# Reading a nanobody's interface with the toxin ParE1/3/4

The target was the bacterial toxin ParE1/3/4: MIDKYKITIPSVVKQDIEEIILYYQKDRNDYARQVYDRLVFRIQTLETFPEKGRIVPELQKNNIIGIREVVESYWRIIYRIENDSVIILAVIDGRRNLDDILIRKLKRKFA

The starting nanobody, numbered sequentially along its chain: EVQLVESGGGVVQPGGSLRLSCVASRITDDSSFLAWYRQTPGNQRDWLATILDSGITLYADSVKGRFTVSRDNAKNTVYLQMNSLRPEDTALYYCRDGFSSYWGQGTLVTVSS

The predicted pose of the binder on its target:
Amino acid sequence: MIDKYKITIPSVVKQDIEEIILYYQKDRNDYARQVYDRLVFRIQTLETFPEKGRIVPELQKNNIIGIREVVESYWRIIYRIENDSVIILAVIDGRRNLDDILIRKLKRKFA
Amino acid sequence: EVQLVESGGGVVQPGGSLRLSCVASRITDDSSFLAWYRQTPGNQRDWLATILDSGITLYADSVKGRFTVSRDNAKNTVYLQMNSLRPEDTALYYCRDGFSSYWGQGTLVTVSS
Repeated sequence: MIDKYKITIPSVVKQDIEEIILYYQKDRNDYARQVYDRLVFRIQTLETFPEKGRIVPELQKNNIIGIREVVESYWRIIYRIENDSVIILAVIDGRRNLDDILIRKLKRKFA
Repeated sequence: EVQLVESGGGVVQPGGSLRLSCVASRITDDSSFLAWYRQTPGNQRDWLATILDSGITLYADSVKGRFTVSRDNAKNTVYLQMNSLRPEDTALYYCRDGFSSYWGQGTLVTVSS
């Protein structure tokens, strides 16, 4: 059994997080920090029992399996489990039209 | 695991300056966001500043304009430049990798008149 998974955050996902932070930094520095802290904390929880995230319903409906999510406030953290690692795939606003945004982000080249 | 070591603390008069260093014991992947915190006995740790991989910096209102965070990737080192220090800045200062639960021993800053 794997007790602790390695978290991998590709550069495109770092850009997702940084775009979120920059959006709030313009007007609300304290809130930008809170969003940053909450997102980082939620991602860290995936080190243990990453199967706790539900299968993403939009993708399961389209026979794309094995992609999971956890939620922080209205942000969806999209990931997959690969061997002893958790690979973060996207961070998206769950209040927007999700199918198009999610599909575009999953088509990105992950370096 | 990344191990972070804080240094540069000391005793300084009000209005003075110090630069703290945070050195990673190993080169890690570039997924880490590094942050500075401080703590006085009996109180919660206060976030001060964060530097993201892109170099974007965030500051708490209490230190904005006085403290500057920067990074030297060649040395695996993050700095906290503290200017215009006040007695209320007296604390144990920590740096932290945003994806780690680890807290080091910190470096003590004392601002005394």

Every structure and every effect on binding described here was computed, and none was measured.

## The far end of CDR2

The first step, p.Thr57Asn, changed a binder threonine that only grazed target Gln25. Introducing it lowered the predicted affinity, so the starting design remained the parent, the best design so far. The variant could not be placed reliably. So faint a contact hardly explains that, though threonine's branched shape may have supported the local backbone.

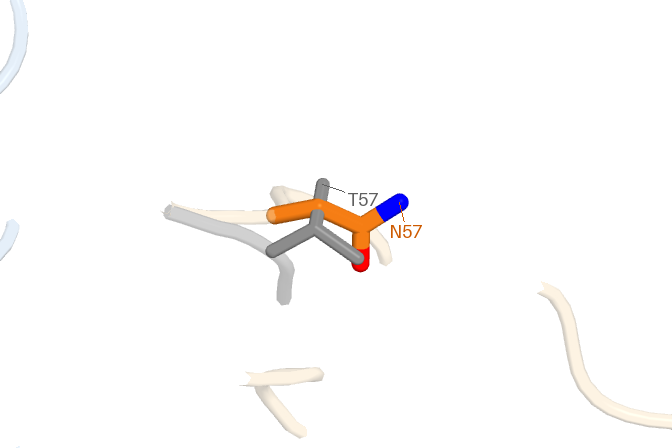
The p.Thr57Asn site, old side chain gray and new orange, with no target residues (blue in other close-ups) near enough to draw. In every panel, a dashed line is a polar contact in that particular model; only those that persist from model to model count as bonds in the text.

Next, p.Leu58Pro replaced a leucine with no consistent target contact. All told, the variant was predicted to bind more weakly, and it was dropped. No dependable binding mode emerged. Proline restricts the backbone and lacks an amide hydrogen, so it may have distorted this strand.

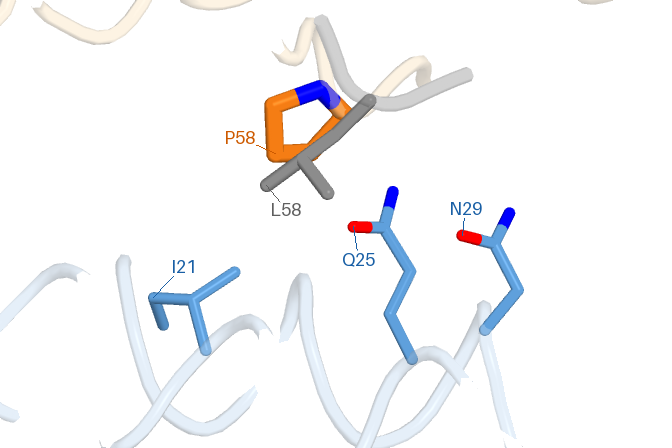
The p.Leu58Pro change beside target Ile21, Gln25 and Asn29.

The same unengaged leucine then underwent p.Leu58Phe. This mutant was expected to bind more avidly than the parent, and took its place. Phe58 rested against target Ile21, Ala32 and Arg33, suggesting that the broad ring reached nonpolar surface that leucine had left uncovered.

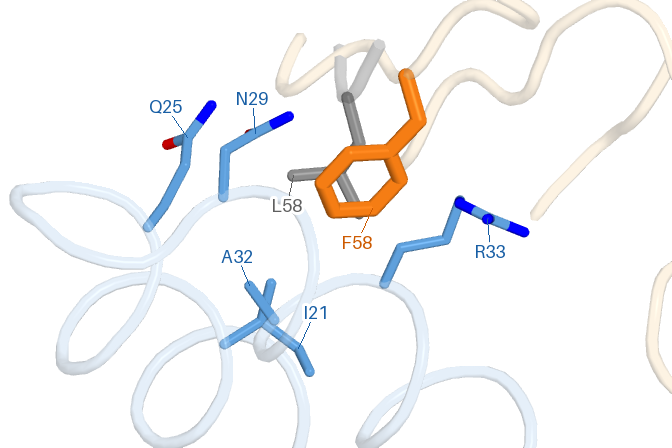
The p.Leu58Phe change with target Ile21, Ala32 and Arg33.

## CDR1 and CDR2 along the target helices

Consider next p.Leu34Val + p.Asp53Ile. Binder Leu34 had no lasting target contact, while Asp53 made a backbone hydrogen bond with target Glu18, bringing two negative charges close together. The pair helped predicted binding and was carried forward. Ile53 kept the hydrogen bond, and both it and binder Ser32 now lay against target Lys14. Relief of charge repulsion is a plausible reason, although neither change was tested alone.

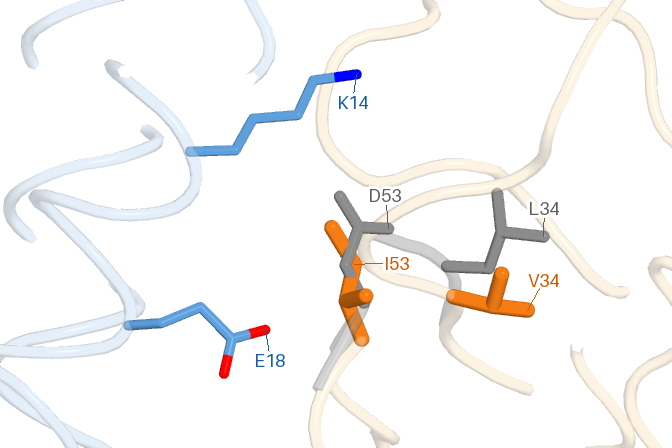
The p.Leu34Val + p.Asp53Ile changes with target Lys14 and Glu18.

In p.Ser54Gly + p.Ile56Ala, the outgoing serine had backbone and side-chain hydrogen bonds to target Glu18, and the isoleucine covered target Ile21, Leu22 and Gln25. The variant's computed affinity sank far below the parent's. Gly54 retained just the backbone bond, and Ala56 merely brushed Leu22 and Gln25. Binder Thr57 and Phe58 picked up Gln25, but Phe58 left target Tyr36. Either truncation, or both, could have been responsible.

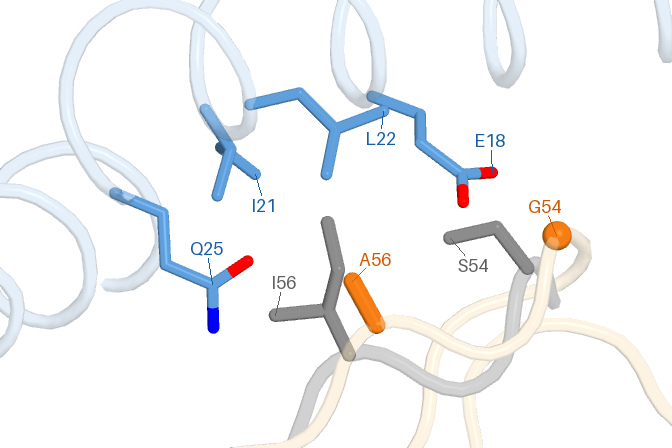
The p.Ser54Gly + p.Ile56Ala changes with target Glu18, Ile21, Leu22 and Gln25.

The change p.Phe33Leu removed a ring seated among target Lys14, Ile17, Glu18 and Tyr36. Judged against the parent, it conferred greatly diminished binding in the prediction. Leu33 reached only Tyr36, the binder shifted, and its Thr50 and Leu52 lost that tyrosine. The ring probably bridged the two target helices in a way leucine could not.

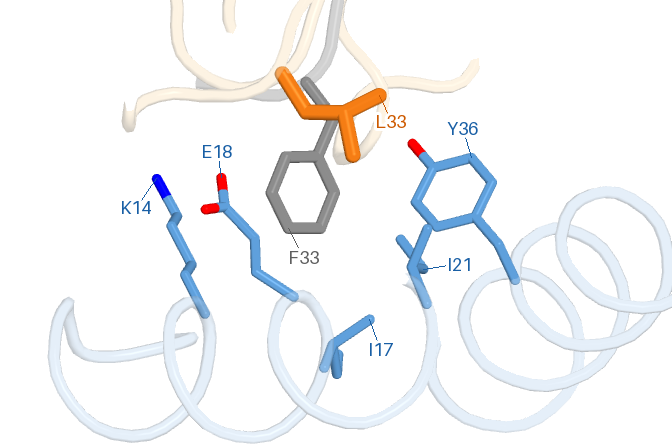
The p.Phe33Leu change among target Lys14, Ile17, Glu18 and Tyr36.

Then came p.Thr57Val, at a threonine that by now just skimmed target Asn29. Introducing it kept the predicted affinity about level, and the parent stayed. Val57 found no regular partner, while some contacts elsewhere were exchanged. Valine branches at the beta carbon like threonine and unlike asparagine, so shape may have mattered more than the hydroxyl.

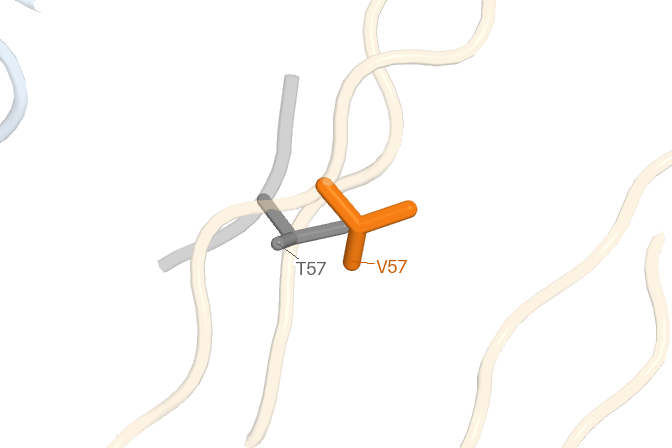
The p.Thr57Val site, with no target residue near enough to draw.

## Around target Tyr36 and Val40

The step p.Leu52Val + p.Phe58Tyr altered two neighbours of target Tyr36. Binder Leu52 also touched target Glu18 and Ile21, and binder Phe58 met target Asn29, Ala32 and Arg33. All told, the variant was modelled as binding far more weakly. It had no trustworthy position on the target. A shortened side chain and an added hydroxyl could each have spoiled the fit, and this step did not separate them.

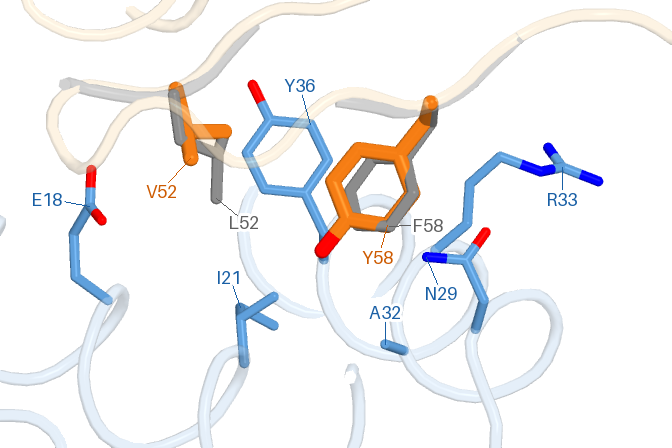
The p.Leu52Val + p.Phe58Tyr variant overlaid on the parent's pose, with target Glu18, Ile21, Arg33 and Tyr36.

In CDR3, p.Phe99Arg replaced a ring lying on target Ile9, Lys14 and Val40. The mutant was expected to bind far less avidly than the parent. Its placement was uncertain, but a positive charge would likely be unwelcome on a greasy patch bordered by lysine.

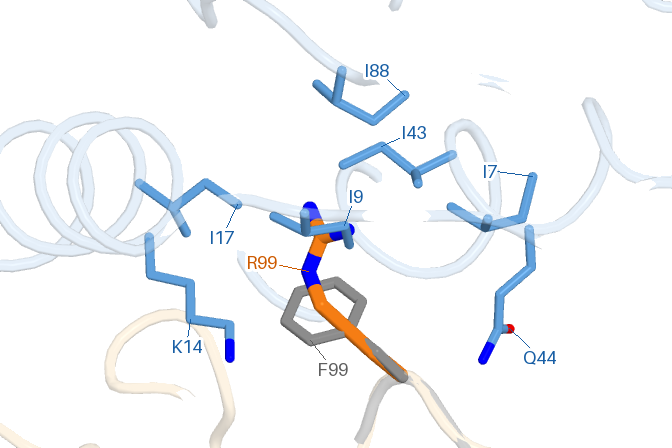
The p.Phe99Arg variant overlaid on the parent's pose, with target Ile9, Lys14, Ile17 and Ile43.

Consider now p.Phe33Ile, again at the ring between target Lys14, Ile17, Glu18 and Tyr36. It hurt predicted binding badly and was discarded. Like leucine, isoleucine kept only Tyr36, while binder Thr50 and Leu52 lost that residue and binder Ser32 lost target Lys14. Hydrophobicity apparently could not substitute for the ring's reach and flatness.

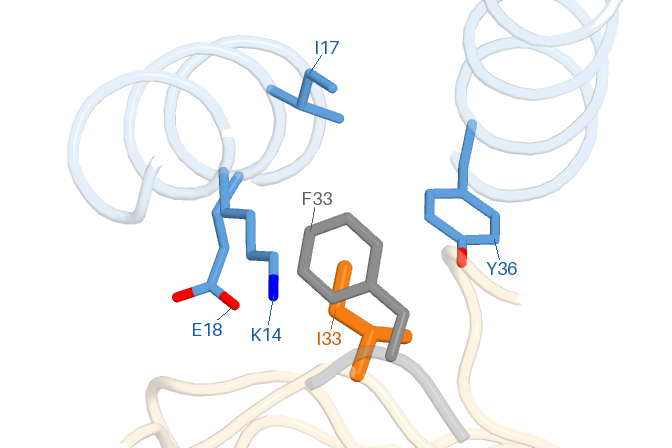
The p.Phe33Ile change among target Lys14, Ile17, Glu18 and Tyr36.

## The helix face from target Asn29 to Tyr36

With p.Phe58Asp, an acid replaced the ring that covered target Asn29, Ala32, Arg33 and Tyr36. The variant's computed affinity fell far below the parent's. No convincing complex formed. Although Arg33 offered an opposite charge, this surface seemed to reward nonpolar coverage instead.

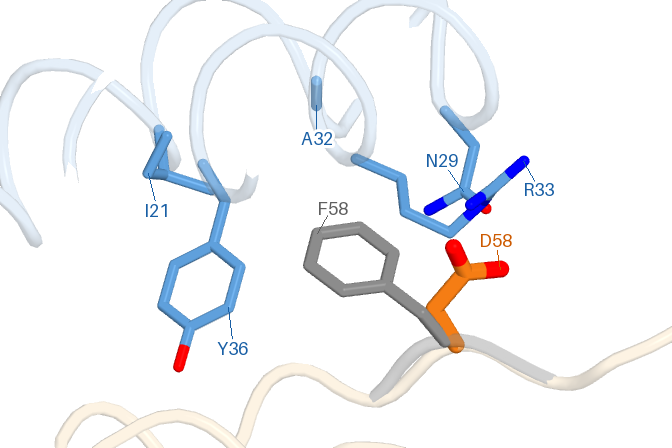
The p.Phe58Asp variant overlaid on the parent's pose, with target Asn29, Ala32, Arg33 and Tyr36.

Tried alone, p.Phe58Tyr added a hydroxyl to the ring on that same patch. Judged against the parent, it conferred diminished predicted binding. The binder moved, and Tyr58 gained target Ile21 and Gln25 but left Tyr36, as did binder Thr50 and Leu52. Accommodating the hydroxyl probably cost more than the new contacts from binder Trp47 and Tyr59 to target Asn29 returned. The earlier double change fared worse, suggesting that p.Leu52Val had added harm of its own.

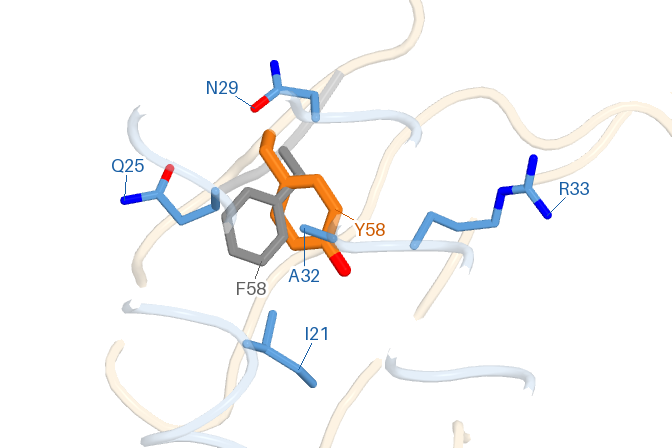
The p.Phe58Tyr change, with the parent overlaid on the new pose, beside target Ile21, Gln25, Asn29, Ala32 and Arg33.

The change p.Phe58Val put a small nonpolar group where the ring had spanned target Asn29 to Tyr36. Introducing it sharply lowered the predicted affinity. The binder's position was left unresolved, and valine was presumably too short to cover the patch.

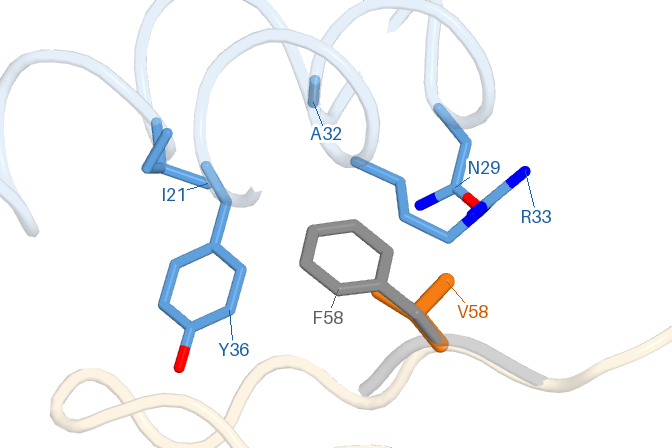
The p.Phe58Val variant overlaid on the parent's pose, with target Asn29, Ala32, Arg33 and Tyr36.

## CDR2 between target Glu18 and Arg33

Next, p.Ser54His changed the serine hydrogen-bonded to target Glu18. All told, the variant was predicted to bind much as before, and it was not adopted. His54 preserved the backbone and side-chain bonds and also leaned on Glu18. The site seemed to tolerate a larger residue that could still donate a hydrogen bond.

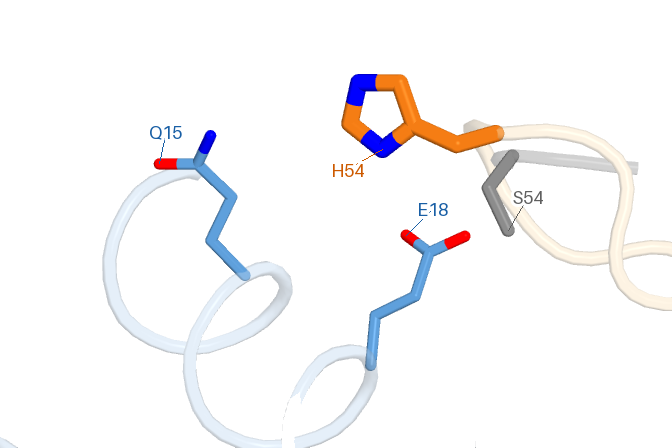
The p.Ser54His change beside target Gln15 and Glu18.

The step p.Phe58Glu returned to the ring on target Asn29, Ala32, Arg33 and Tyr36. This mutant was expected to bind much less avidly than the parent. It yielded no reliable arrangement. Despite its extra length, glutamate probably shared aspartate's problem of placing a charge where a ring had fitted.

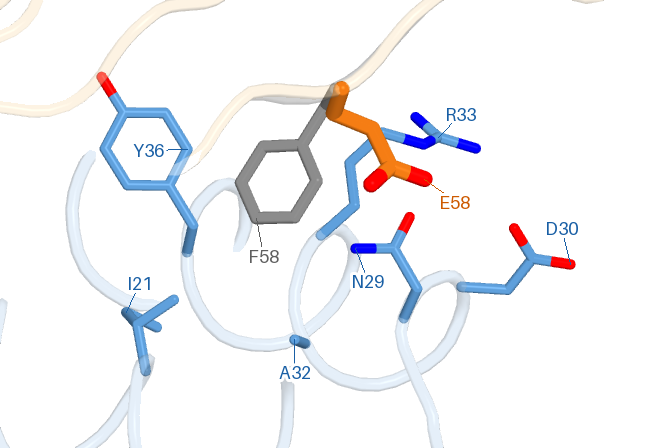
The p.Phe58Glu variant overlaid on the parent's pose, with target Asn29, Asp30, Ala32, Arg33 and Tyr36.

Take next p.Leu52Lys, at the leucine tucked against target Glu18, Ile21 and Tyr36. It severely hurt modelled binding and was dropped. New contacts could not be assigned with confidence. Burying lysine's charge likely cost more than any pairing with Glu18 could repay.

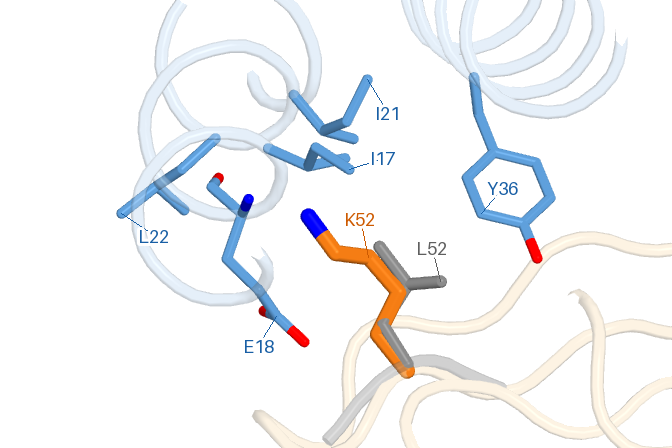
The p.Leu52Lys variant overlaid on the parent's pose, with target Glu18, Ile21 and Tyr36.

## CDR1 and CDR3 from target Lys14 to Gln44

The pair p.Phe33Tyr + p.Phe99Lys altered both rings flanking target Lys14. The first also touched target Ile17, Glu18 and Tyr36, and the second target Ile9 and Val40. The variant's computed affinity dropped far below the parent's, and no clear binding mode appeared. Lysine may have repeated arginine's mismatch at position 99, while the tyrosine's own effect remained unknown.

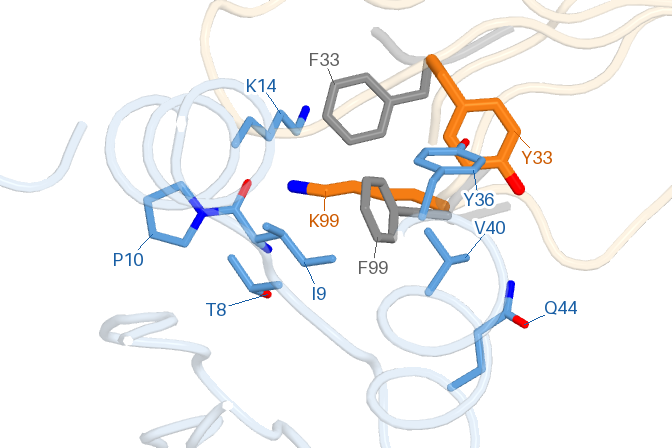
The p.Phe33Tyr + p.Phe99Lys variant overlaid on the parent's pose, with target Ile9, Lys14, Tyr36 and Val40.

The change p.Gly98Pro replaced a glycine that made a backbone hydrogen bond with target Gln44. Judged against the parent, it conferred improved predicted binding and was kept. Pro98 held the same bond, and binder Ser32 no longer pressed against target Lys14, so the contacts did not explain the gain. Proline may have stiffened CDR3 in a shape suited to binding.

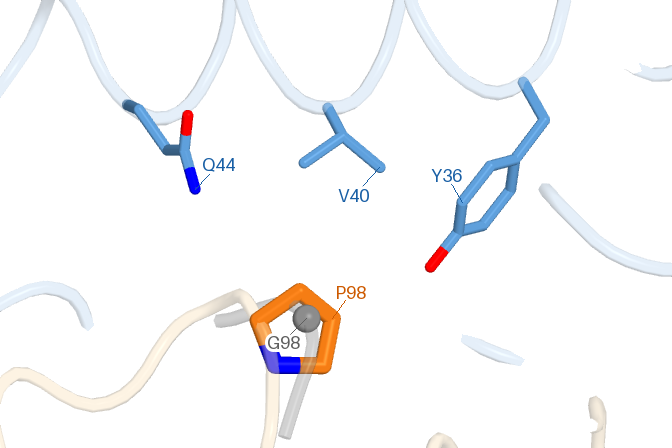
The p.Gly98Pro change with target Tyr36, Val40 and Gln44.

## The whole interface

The best design carried p.Leu34Val + p.Asp53Ile + p.Leu58Phe + p.Gly98Pro. It was predicted to bind far better than the start, with a confidently modelled interface.

Its sequence: EVQLVESGGGVVQPGGSLRLSCVASRITDDSSFVAWYRQTPGNQRDWLATILISGITFYADSVKGRFTVSRDNAKNTVYLQMNSLRPEDTALYYCRDPFSSYWGQGTLVTVSS

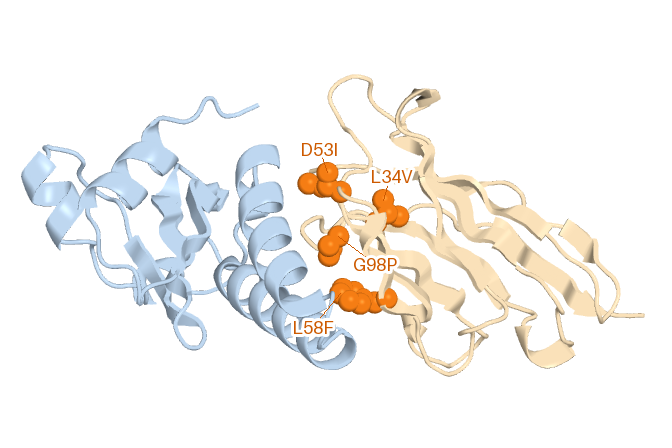
The final complex, target pale blue and binder pale orange, with side chains that differ from the start as orange spheres.

For this target, the predictions favored a broad nonpolar surface. Binder Phe33, Leu52 and Phe58 surrounded target Tyr36, while binder Phe99 covered target Ile9, Val40 and Ile43. Phenylalanine was the best residue tried at 33, 58 and 99, as leucine was at 52.

Around that core, they favored a hydrogen-bond donor at binder position 54 for target Glu18, a beta-branched residue at 57 and proline at 98. On the weaker evidence of paired changes, they also favored isoleucine at 53 and 56. They argued against shrinking the rings at 33 or 58, adding a hydroxyl or placing proline at 58, and putting charge at 52, 58 or 99, even where the target offered an opposite charge nearby.